# Side-chain substitutions in a minibinder against a DUF402 protein

The target, a DUF402 domain-containing protein from Branchiibius, had this sequence: MSVNPADFVVGTPVHLNFRKWDDREHWQSDGVLLGEDEYGVWLGFRAGCRHYRPGHSFTASPDHVIAIPRNEGWVGRLYDTPTDDGVRIYVDLSSTTTWTASDNGLVATLIDLDLDVIENGDGYCFIDDEDEFIEHQSLFGYPPEVIARVRADADALLEEVHAHRPPFDDDTTQNWLGTLRSL

The starting design was a 63-residue minibinder: MLLIFDLYNKGKYVRRVYVYIPEDEETKVANIYYIDDDGELKRKWIPKDDKHQLIYFLRKLAR

Predicted complex (target, then binder):
């Protein structure tokens, strides 16, 4: 039952449904649809929103926006104020996203593929969870083509994030946060 | 070299973290050991001289 987010109005509730390779539940969160541009579908998350998985939860602060590309395997979280962990940009490497309808909105479903590209508040950029990515290759049996794609995408994203090339530039973040804050 | 951090969140103890930083030139990673929220012993690798990644990870573990 794939749906097109373009058929839904701004403010539509969106459930972000990360899975692991074996389809166990990973991080879940709830936000709202902001719209689309050339970089994909944009979601908004207000300060205080909850991120949860079985046995664990935390509250996100501050407000942030999320880019979900239509045909690329990553999800970018963009903050105008660093998180309590000191994060300004957080990019999850993932499968491409599947969109489905729910009773009251949209569900974005994707497989978390371990590597994260992070920029902290002082501008330092790095790839996180390389050790977990190595372990999961054996544990879950990732196909070689998936391993190669995720590695290549993480390396490319590190360069794009460091250079603040769109959609990782400050103007893009501010414009979408403006949309979120107008709702 | 062994560093030990006792992490607190809003005055409440969260966990102890052990950071083993090798002193030889050949080894390039530090090992971080902690008990996760599920009660499992975990090992995290970071570049051994990257204080930014260490601080980031310790903040994450203090939540």
């Amino acid at each position: 039952m794939s749906v097109n987010p373009a058929d839904f109005v701004v403010g539509t509730p969106v459930h972000l449904n990360f899975r692991k390779w074996d389809d166990r539940e990973h991080w879940q969160s709830d936000g709202v649809l902001l719209g689309e541009d050339e970089y994909g579908v944009w979601l908004g998350f207000r300060a205080g929103c909850r991120h949860y998985r079985p046995g664990h939860s935390f509250t996100a602060s501050p407000d942030h926006v999320i880019a979900i590309p239509r045909n690329e395997g990553w999800v970018g979280r963009l903050y105008d104020t660093p998180t309590d962990d000191g994060v300004r940009i957080y990019v999850d490497l993932s499968s491409t996203t599947t969109w489905t309808a729910s009773d009251n909105g949209l569900v974005a479903t994707l497989i978390d593929l371990d590597l994260d590209v992070i920029e902290n508040g002082d501008g330092y950029c790095f790839i996180d969870d390389e050790d977990e990515f190595i372990e999961h290759q054996s544990l879950f049996g990732y196909p070689p083509e998936v391993i190669a794609r995720v590695r290549a995408d993480a390396d490319a994203l590190l360069e794009e994030v460091h250079a603040h090339r769109p959609p990782f530039d400050d103007d893009t973040t501010q414009n979408w946060l403006g949309t979120l804050r107008s709702l | 070299m062994l560093l030990i951090f006792d992490l607190y969140n809003k005055g409440k103890y969260v966990r102890r973290v052990y950071v083993y930083i090798p002193e030889d030139e050949e080894t390039k990673v530090a090992n971080i050991y902690y008990i996760d929220d599920d009660g499992e012993l975990k090992r995290k690798w970071i570049p051994k001289d990257d204080k930014h990644q260490l601080i980031y990870f310790l903040r994450k573990l203090a939540r």

The target site combined an acidic stretch, Asp128 to Glu132, with a largely nonpolar surface formed by the strand residues Val87, Ile118, Tyr124 and Phe126. Target Asp85 lay in a nearby loop, and His56 and Phe58 on another strand. The binder approached with its fourth strand, which carried Lys44 and Trp45, its helix, which presented His52, Gln53, Tyr56, Arg59 and Lys60, and several loop residues.

All structures and binding changes described here were computed predictions, and none was checked by measurement. Each variant made one substitution in the best design so far and was compared with it.

## Lys44Gln

Lys44Gln scored far below the starting design and was discarded. On the binder's fourth strand, lysine had formed salt bridges with target Asp128, Asp129 and Asp131. Glutamine can hydrogen-bond but carries no charge, and the variant had no reliable docked pose, suggesting that this acidic cluster needed a positive partner.

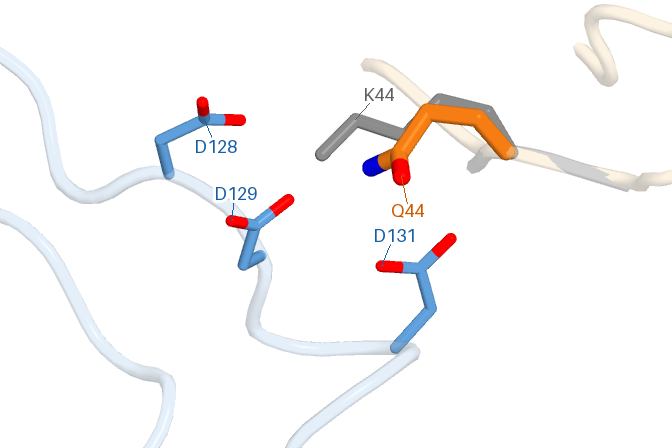
Lys44Gln is overlaid on the earlier design's pose near target Asp128, Asp129 and Asp131, with the old side chain gray, the new one orange and target residues blue. Here and below, any dashes link polar atoms that lie close in one sampled model; the text follows the consensus of the predictions, so the two can differ.

## Asp37Ile

With Asp37Ile, the modelled interaction got stronger. Both side chains at this binder loop position rested against target His56, and the binder's neighbouring Asp38 gained a hydrogen bond to that histidine. Removing a negative charge may have helped against such an acidic target. This became the best design so far.

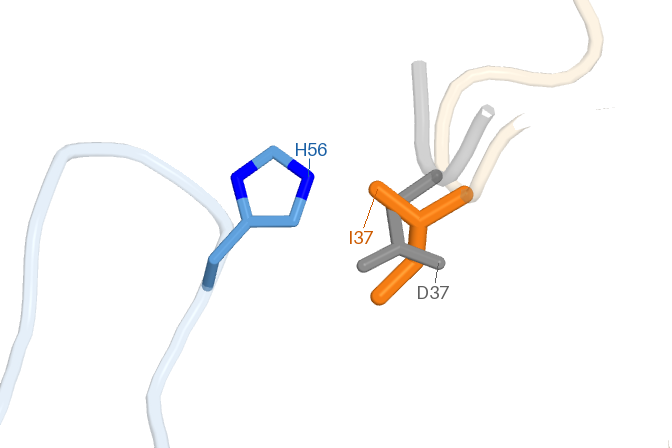
Asp37Ile is shown beside target His56.

## Gln53Leu

Gln53Leu scored below the best design so far and was not kept. In the binder's helix, glutamine had lain against target Phe126. Leucine might seem a natural partner for that ring, but its placement was uncertain. With target Asp128 close by, the position may have needed a polar group.

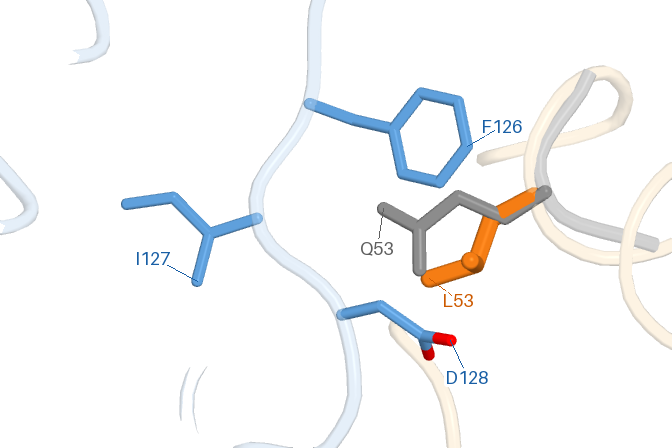
Gln53Leu appears with target Phe126, Ile127 and Asp128.

## Lys44Tyr

The modelled interaction got much weaker with Lys44Tyr, which was dropped. No dependable pose emerged to replace the one in which lysine paired with target Asp128, Asp129 and Asp131. A ring and a hydroxyl apparently could not stand in for the charge.

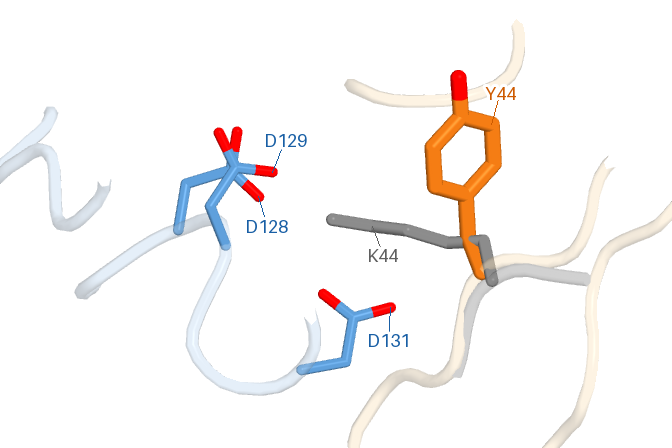
Lys44Tyr is laid onto the earlier pose beside target Asp128, Asp129 and Asp131.

## Lys44Gly

Lys44Gly also scored far below the best design so far and was rejected. Glycine offered the target aspartates no side chain and tends to destabilize strands; the binding geometry was again unresolved. Polar, aromatic and minimal replacements had now fared alike, pointing to lost charge as the common cause.

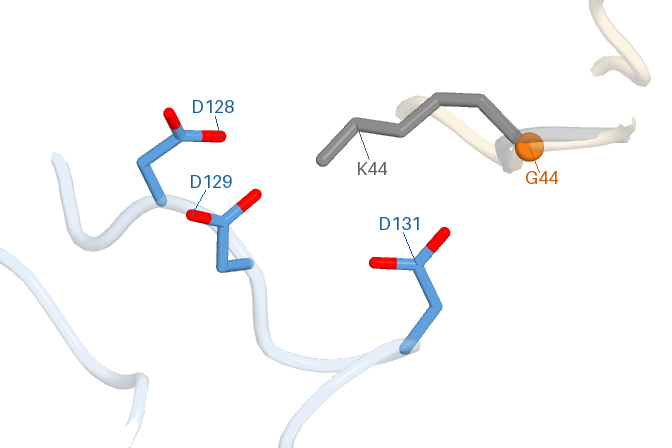
Lys44Gly is superimposed on the earlier pose near target Asp128, Asp129 and Asp131.

## Asp50Asn

Asp50Asn scored above the best design so far and was carried forward. The binder's loop aspartate had packed against and hydrogen-bonded to target Tyr124, whereas asparagine only grazed Tyr124 and Phe126. Binder Gln53 gained a hydrogen bond to target Asp128, but other contacts disappeared, including those from binder Lys60 to target Asp128 and binder Asp38 to target His56. The contacts did not explain the gain well; reduced charge repulsion was a plausible cause.

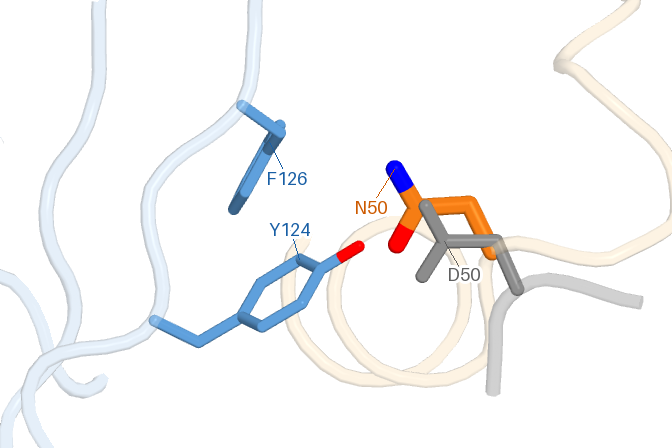
Asp50Asn is drawn with target Tyr124 and Phe126.

## Lys44Arg

Lys44Arg made the modelled interaction stronger and was kept. By this stage, the binder's lysine bridged only target Asp129 and Asp131. Arginine reached Asp128 as well and packed against Asp131. It preserved the positive charge, and its broad guanidinium group probably suited a cluster of carboxylates better than lysine's compact amine.

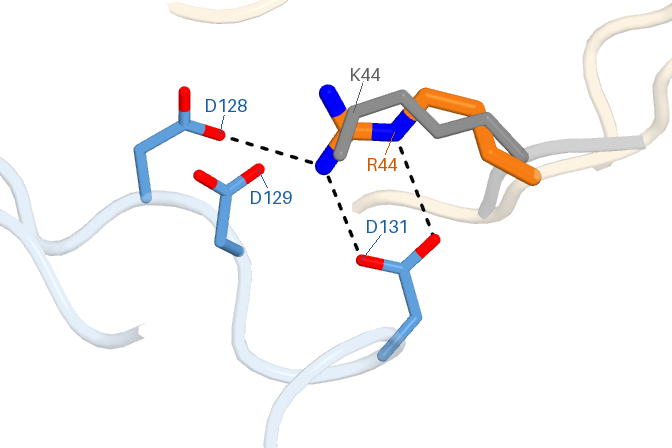
Lys44Arg is shown among target Asp128, Asp129 and Asp131.

## Tyr56Phe

Tyr56Phe scored about level with the best design so far, so tyrosine stayed. In the binder's helix, either ring packed against target Asp85, Val87, Ile118 and Phe126, and phenylalanine also touched Asp128. The hydroxyl therefore seemed dispensable.

Binder Arg44 also switched from target Asp128 to Glu132. That shift recurred with unrelated substitutions, so it probably reflected an alternative side-chain arrangement rather than a specific effect.

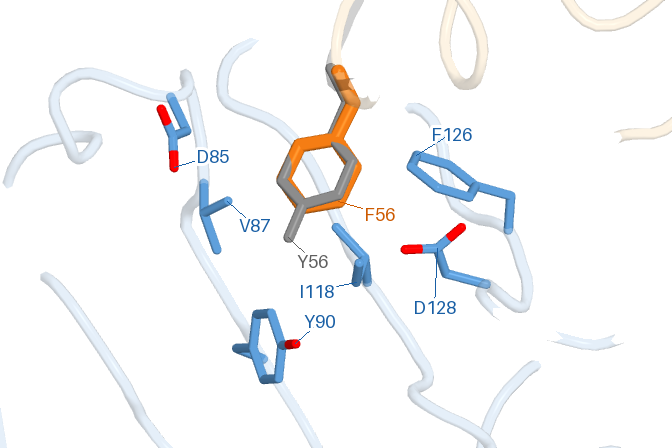
Tyr56Phe appears with target Asp85, Val87, Tyr90, Ile118, Phe126 and Asp128.

## His52Arg

The modelled interaction got weaker with His52Arg, and histidine was retained. Both residues at this binder helix position lay against target Tyr124. Arginine added a salt bridge to target Asp122, and binder Asn50 gained a hydrogen bond to Tyr124. These contacts left the decline unexplained, but showed that an extra salt bridge did not guarantee improvement.

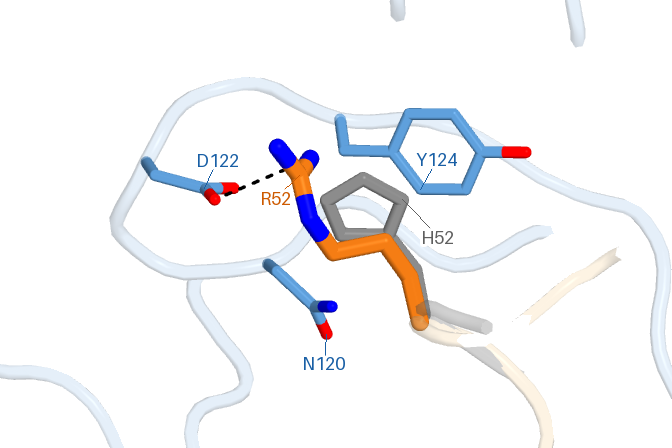
His52Arg is drawn near target Asn120, Asp122 and Tyr124.

## Arg59Ala

Arg59Ala left the modelled interaction essentially unchanged and was not adopted. The binder's helical arginine had touched target Asp85 without forming a salt bridge, and alanine still touched it. Although binder Arg63 lost its packing against Asp85, the long charged side chain at 59 seemed to contribute little.

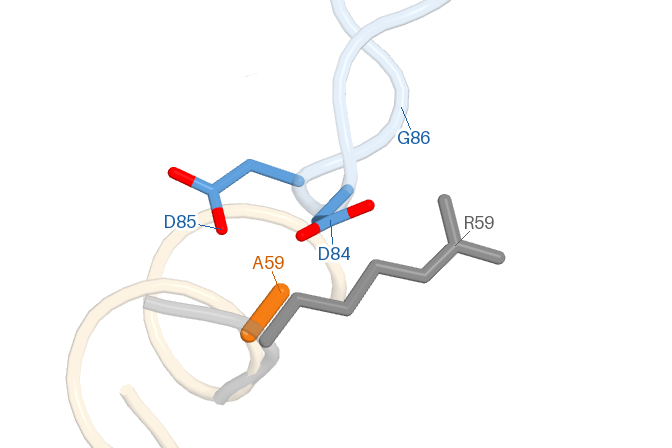
Arg59Ala is shown beside target Asp84, Asp85 and Gly86.

## Arg59Tyr

Arg59Tyr scored roughly the same as the best design so far, which stood. Tyrosine took over the contact with target Asp85, and binder Arg63 again stopped packing there. The ring found no additional partner on this polar loop, so its bulk apparently brought nothing.

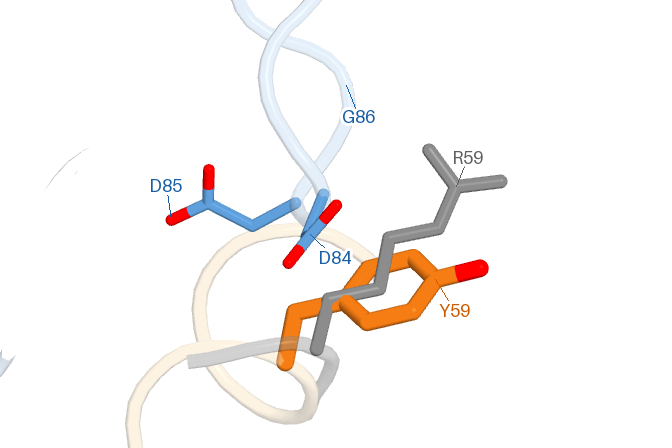
Arg59Tyr appears next to target Asp84, Asp85 and Gly86.

## Lys42Met

The modelled interaction held steady with Lys42Met, and lysine remained. Although this position shared a binder strand with Arg44, neither side chain made a lasting contact with the target. Positive charge seemed to matter much less where it had no acidic partner.

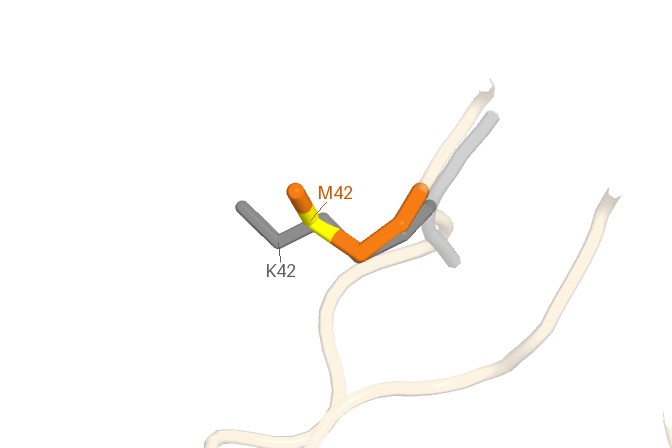
Lys42Met is shown with no target residue close enough to be drawn.

## Trp45Tyr

Trp45Tyr scored far below the best design so far and was discarded. On the binder's fourth strand, tryptophan had packed against target Glu130, Asp131 and Ile134 while its backbone hydrogen-bonded to Asp131. Tyrosine yielded no trustworthy pose. Its smaller ring probably could not cover the same surface, which may also have unsettled the backbone pairing.

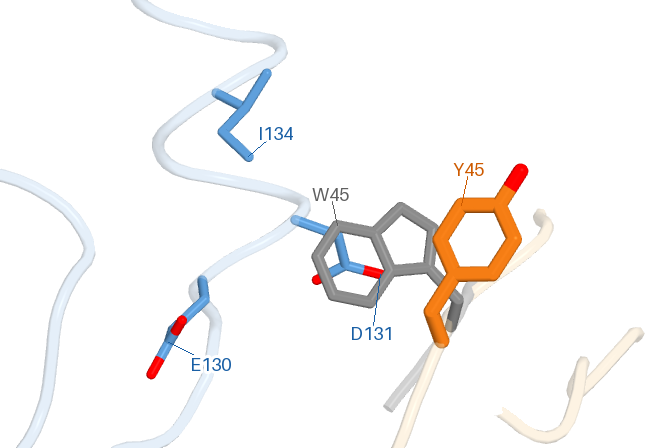
Trp45Tyr is drawn with target Glu130, Asp131 and Ile134.

## Ile37Thr

Ile37Thr scored on a par with the best design so far, so isoleucine was kept. By now the binder's isoleucine only brushed target His56, and threonine made similarly slight contact with Gly55 and His56. This supported the idea that the earlier gain came from removing aspartate rather than from hydrophobic packing.

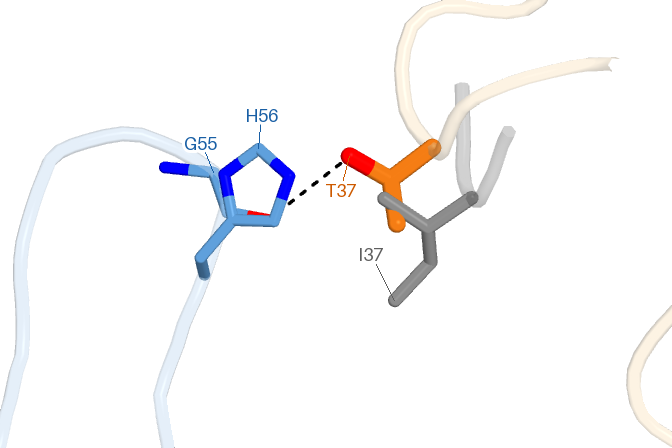
Ile37Thr appears near target Gly55 and His56.

## Gln53His

With Gln53His the modelled interaction got stronger, and the substitution was carried forward. Like glutamine, the binder's histidine lay against target Phe126 and hydrogen-bonded to Asp128, but it also packed against Asp128, as binder Tyr56 now did. Binder Arg44 moved from target Asp128 to Glu132. A flat, polar ring plausibly served both the aromatic and the acidic neighbour, whereas leucine could not hydrogen-bond.

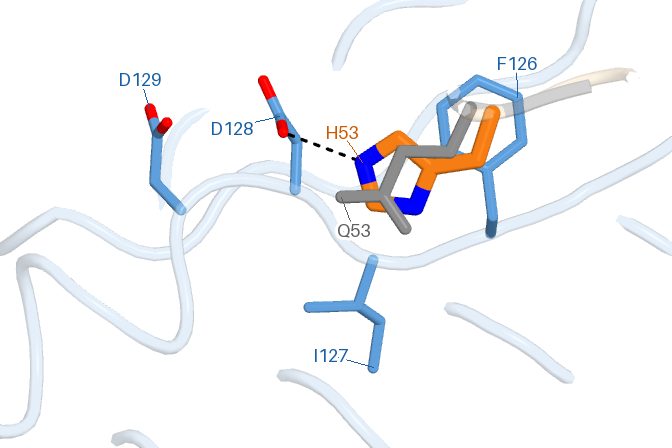
Gln53His is shown with target Phe126, Ile127, Asp128 and Asp129.

## Lys60Met

Lys60Met made the modelled interaction much weaker and was rejected. From the binder's helix, lysine had formed salt bridges with target Asp128 and Asp129. Methionine is similarly long and flexible but uncharged, and the variant could not be placed with confidence. The charge was probably what mattered.

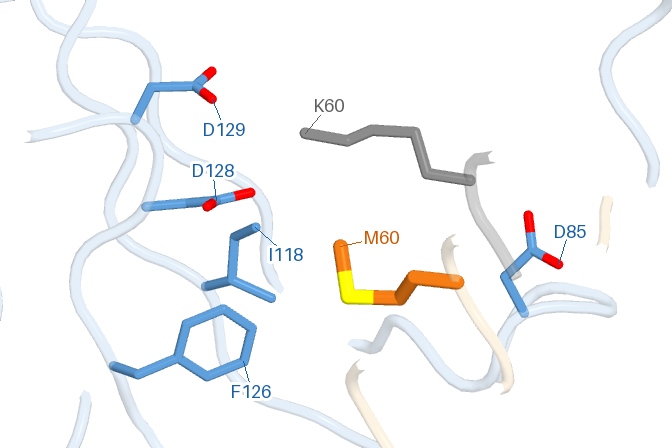
Lys60Met is drawn among target Asp85, Ile118, Phe126, Asp128 and Asp129.

## Arg44Gln

Arg44Gln scored far below the best design so far, so arginine stayed. It had bridged target Asp129, Asp131 and Glu132, and glutamine again left the binder without a convincing pose. The gains made elsewhere did not appear to relieve the need for positive charge here.

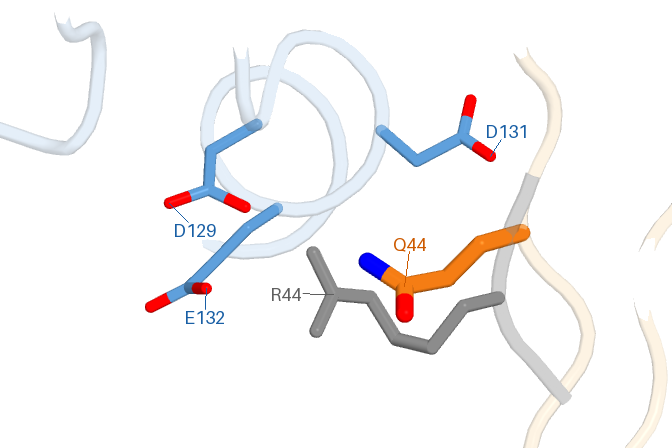
Arg44Gln appears beside target Asp129, Asp131 and Glu132.

## Arg59His

Arg59His made no clear difference to the modelled interaction and was not adopted. Histidine rested against target Asp85 just as arginine had. Together with alanine and tyrosine, it marked this binder helix position as tolerant of varied size and charge.

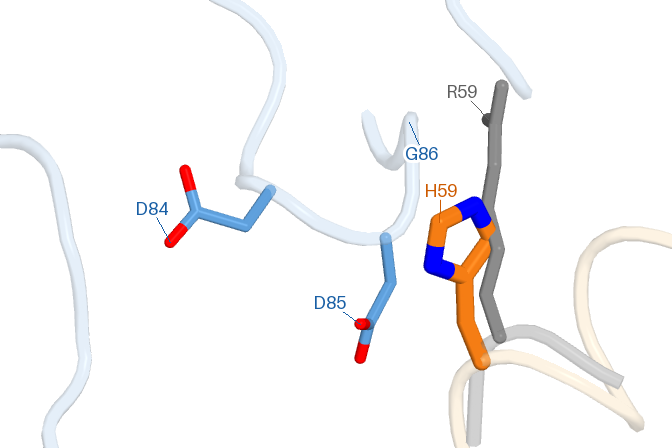
Arg59His is shown near target Asp84, Asp85 and Gly86.

## The resulting design

The best design overall carried Asp37Ile, Lys44Arg, Asp50Asn and Gln53His. It scored far above the starting design, and its interface was predicted with confidence.

Its sequence was: MLLIFDLYNKGKYVRRVYVYIPEDEETKVANIYYIDIDGELKRRWIPKDNKHHLIYFLRKLAR

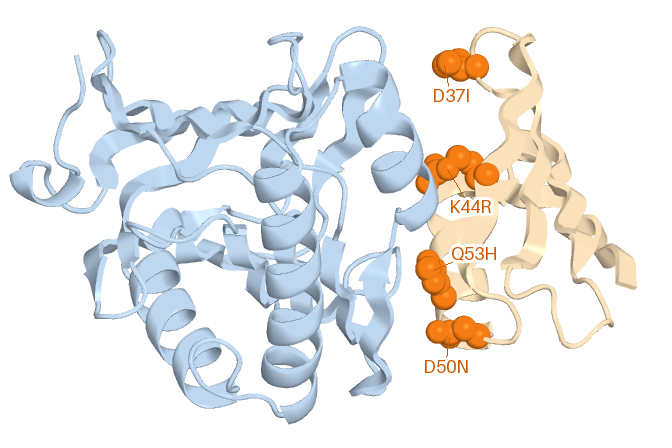
The whole final complex is shown with the target pale blue, the binder pale orange and the side chains that differ from the start as orange spheres.

## What this target wants from a binder

Above all, the predictions favored positive charge aimed at the target's acidic stretch. Binder position 44 did best with arginine, facing target Asp129, Asp131 and Glu132, while binder Lys60 paired with target Asp128 and Asp129. Beside Arg44, tryptophan was favored at 45 to cover target Glu130, Asp131 and Ile134.

Along the binder's helix, the predictions favored rings: histidine at 52 against target Tyr124, histidine at 53 against target Phe126 and Asp128, and either tyrosine or phenylalanine at 56 over the nonpolar surface. Neutral residues were preferred to aspartate at binder loop positions 37 and 50. Binder positions 42 and 59 tolerated the replacements tried, while binder Arg63, which bridged target Asp85 and touched Phe58, was never varied.

The changes to avoid, on these predictions, were neutralizing binder position 44 or 60, shrinking Trp45 to tyrosine, placing leucine at 53 and placing arginine at 52.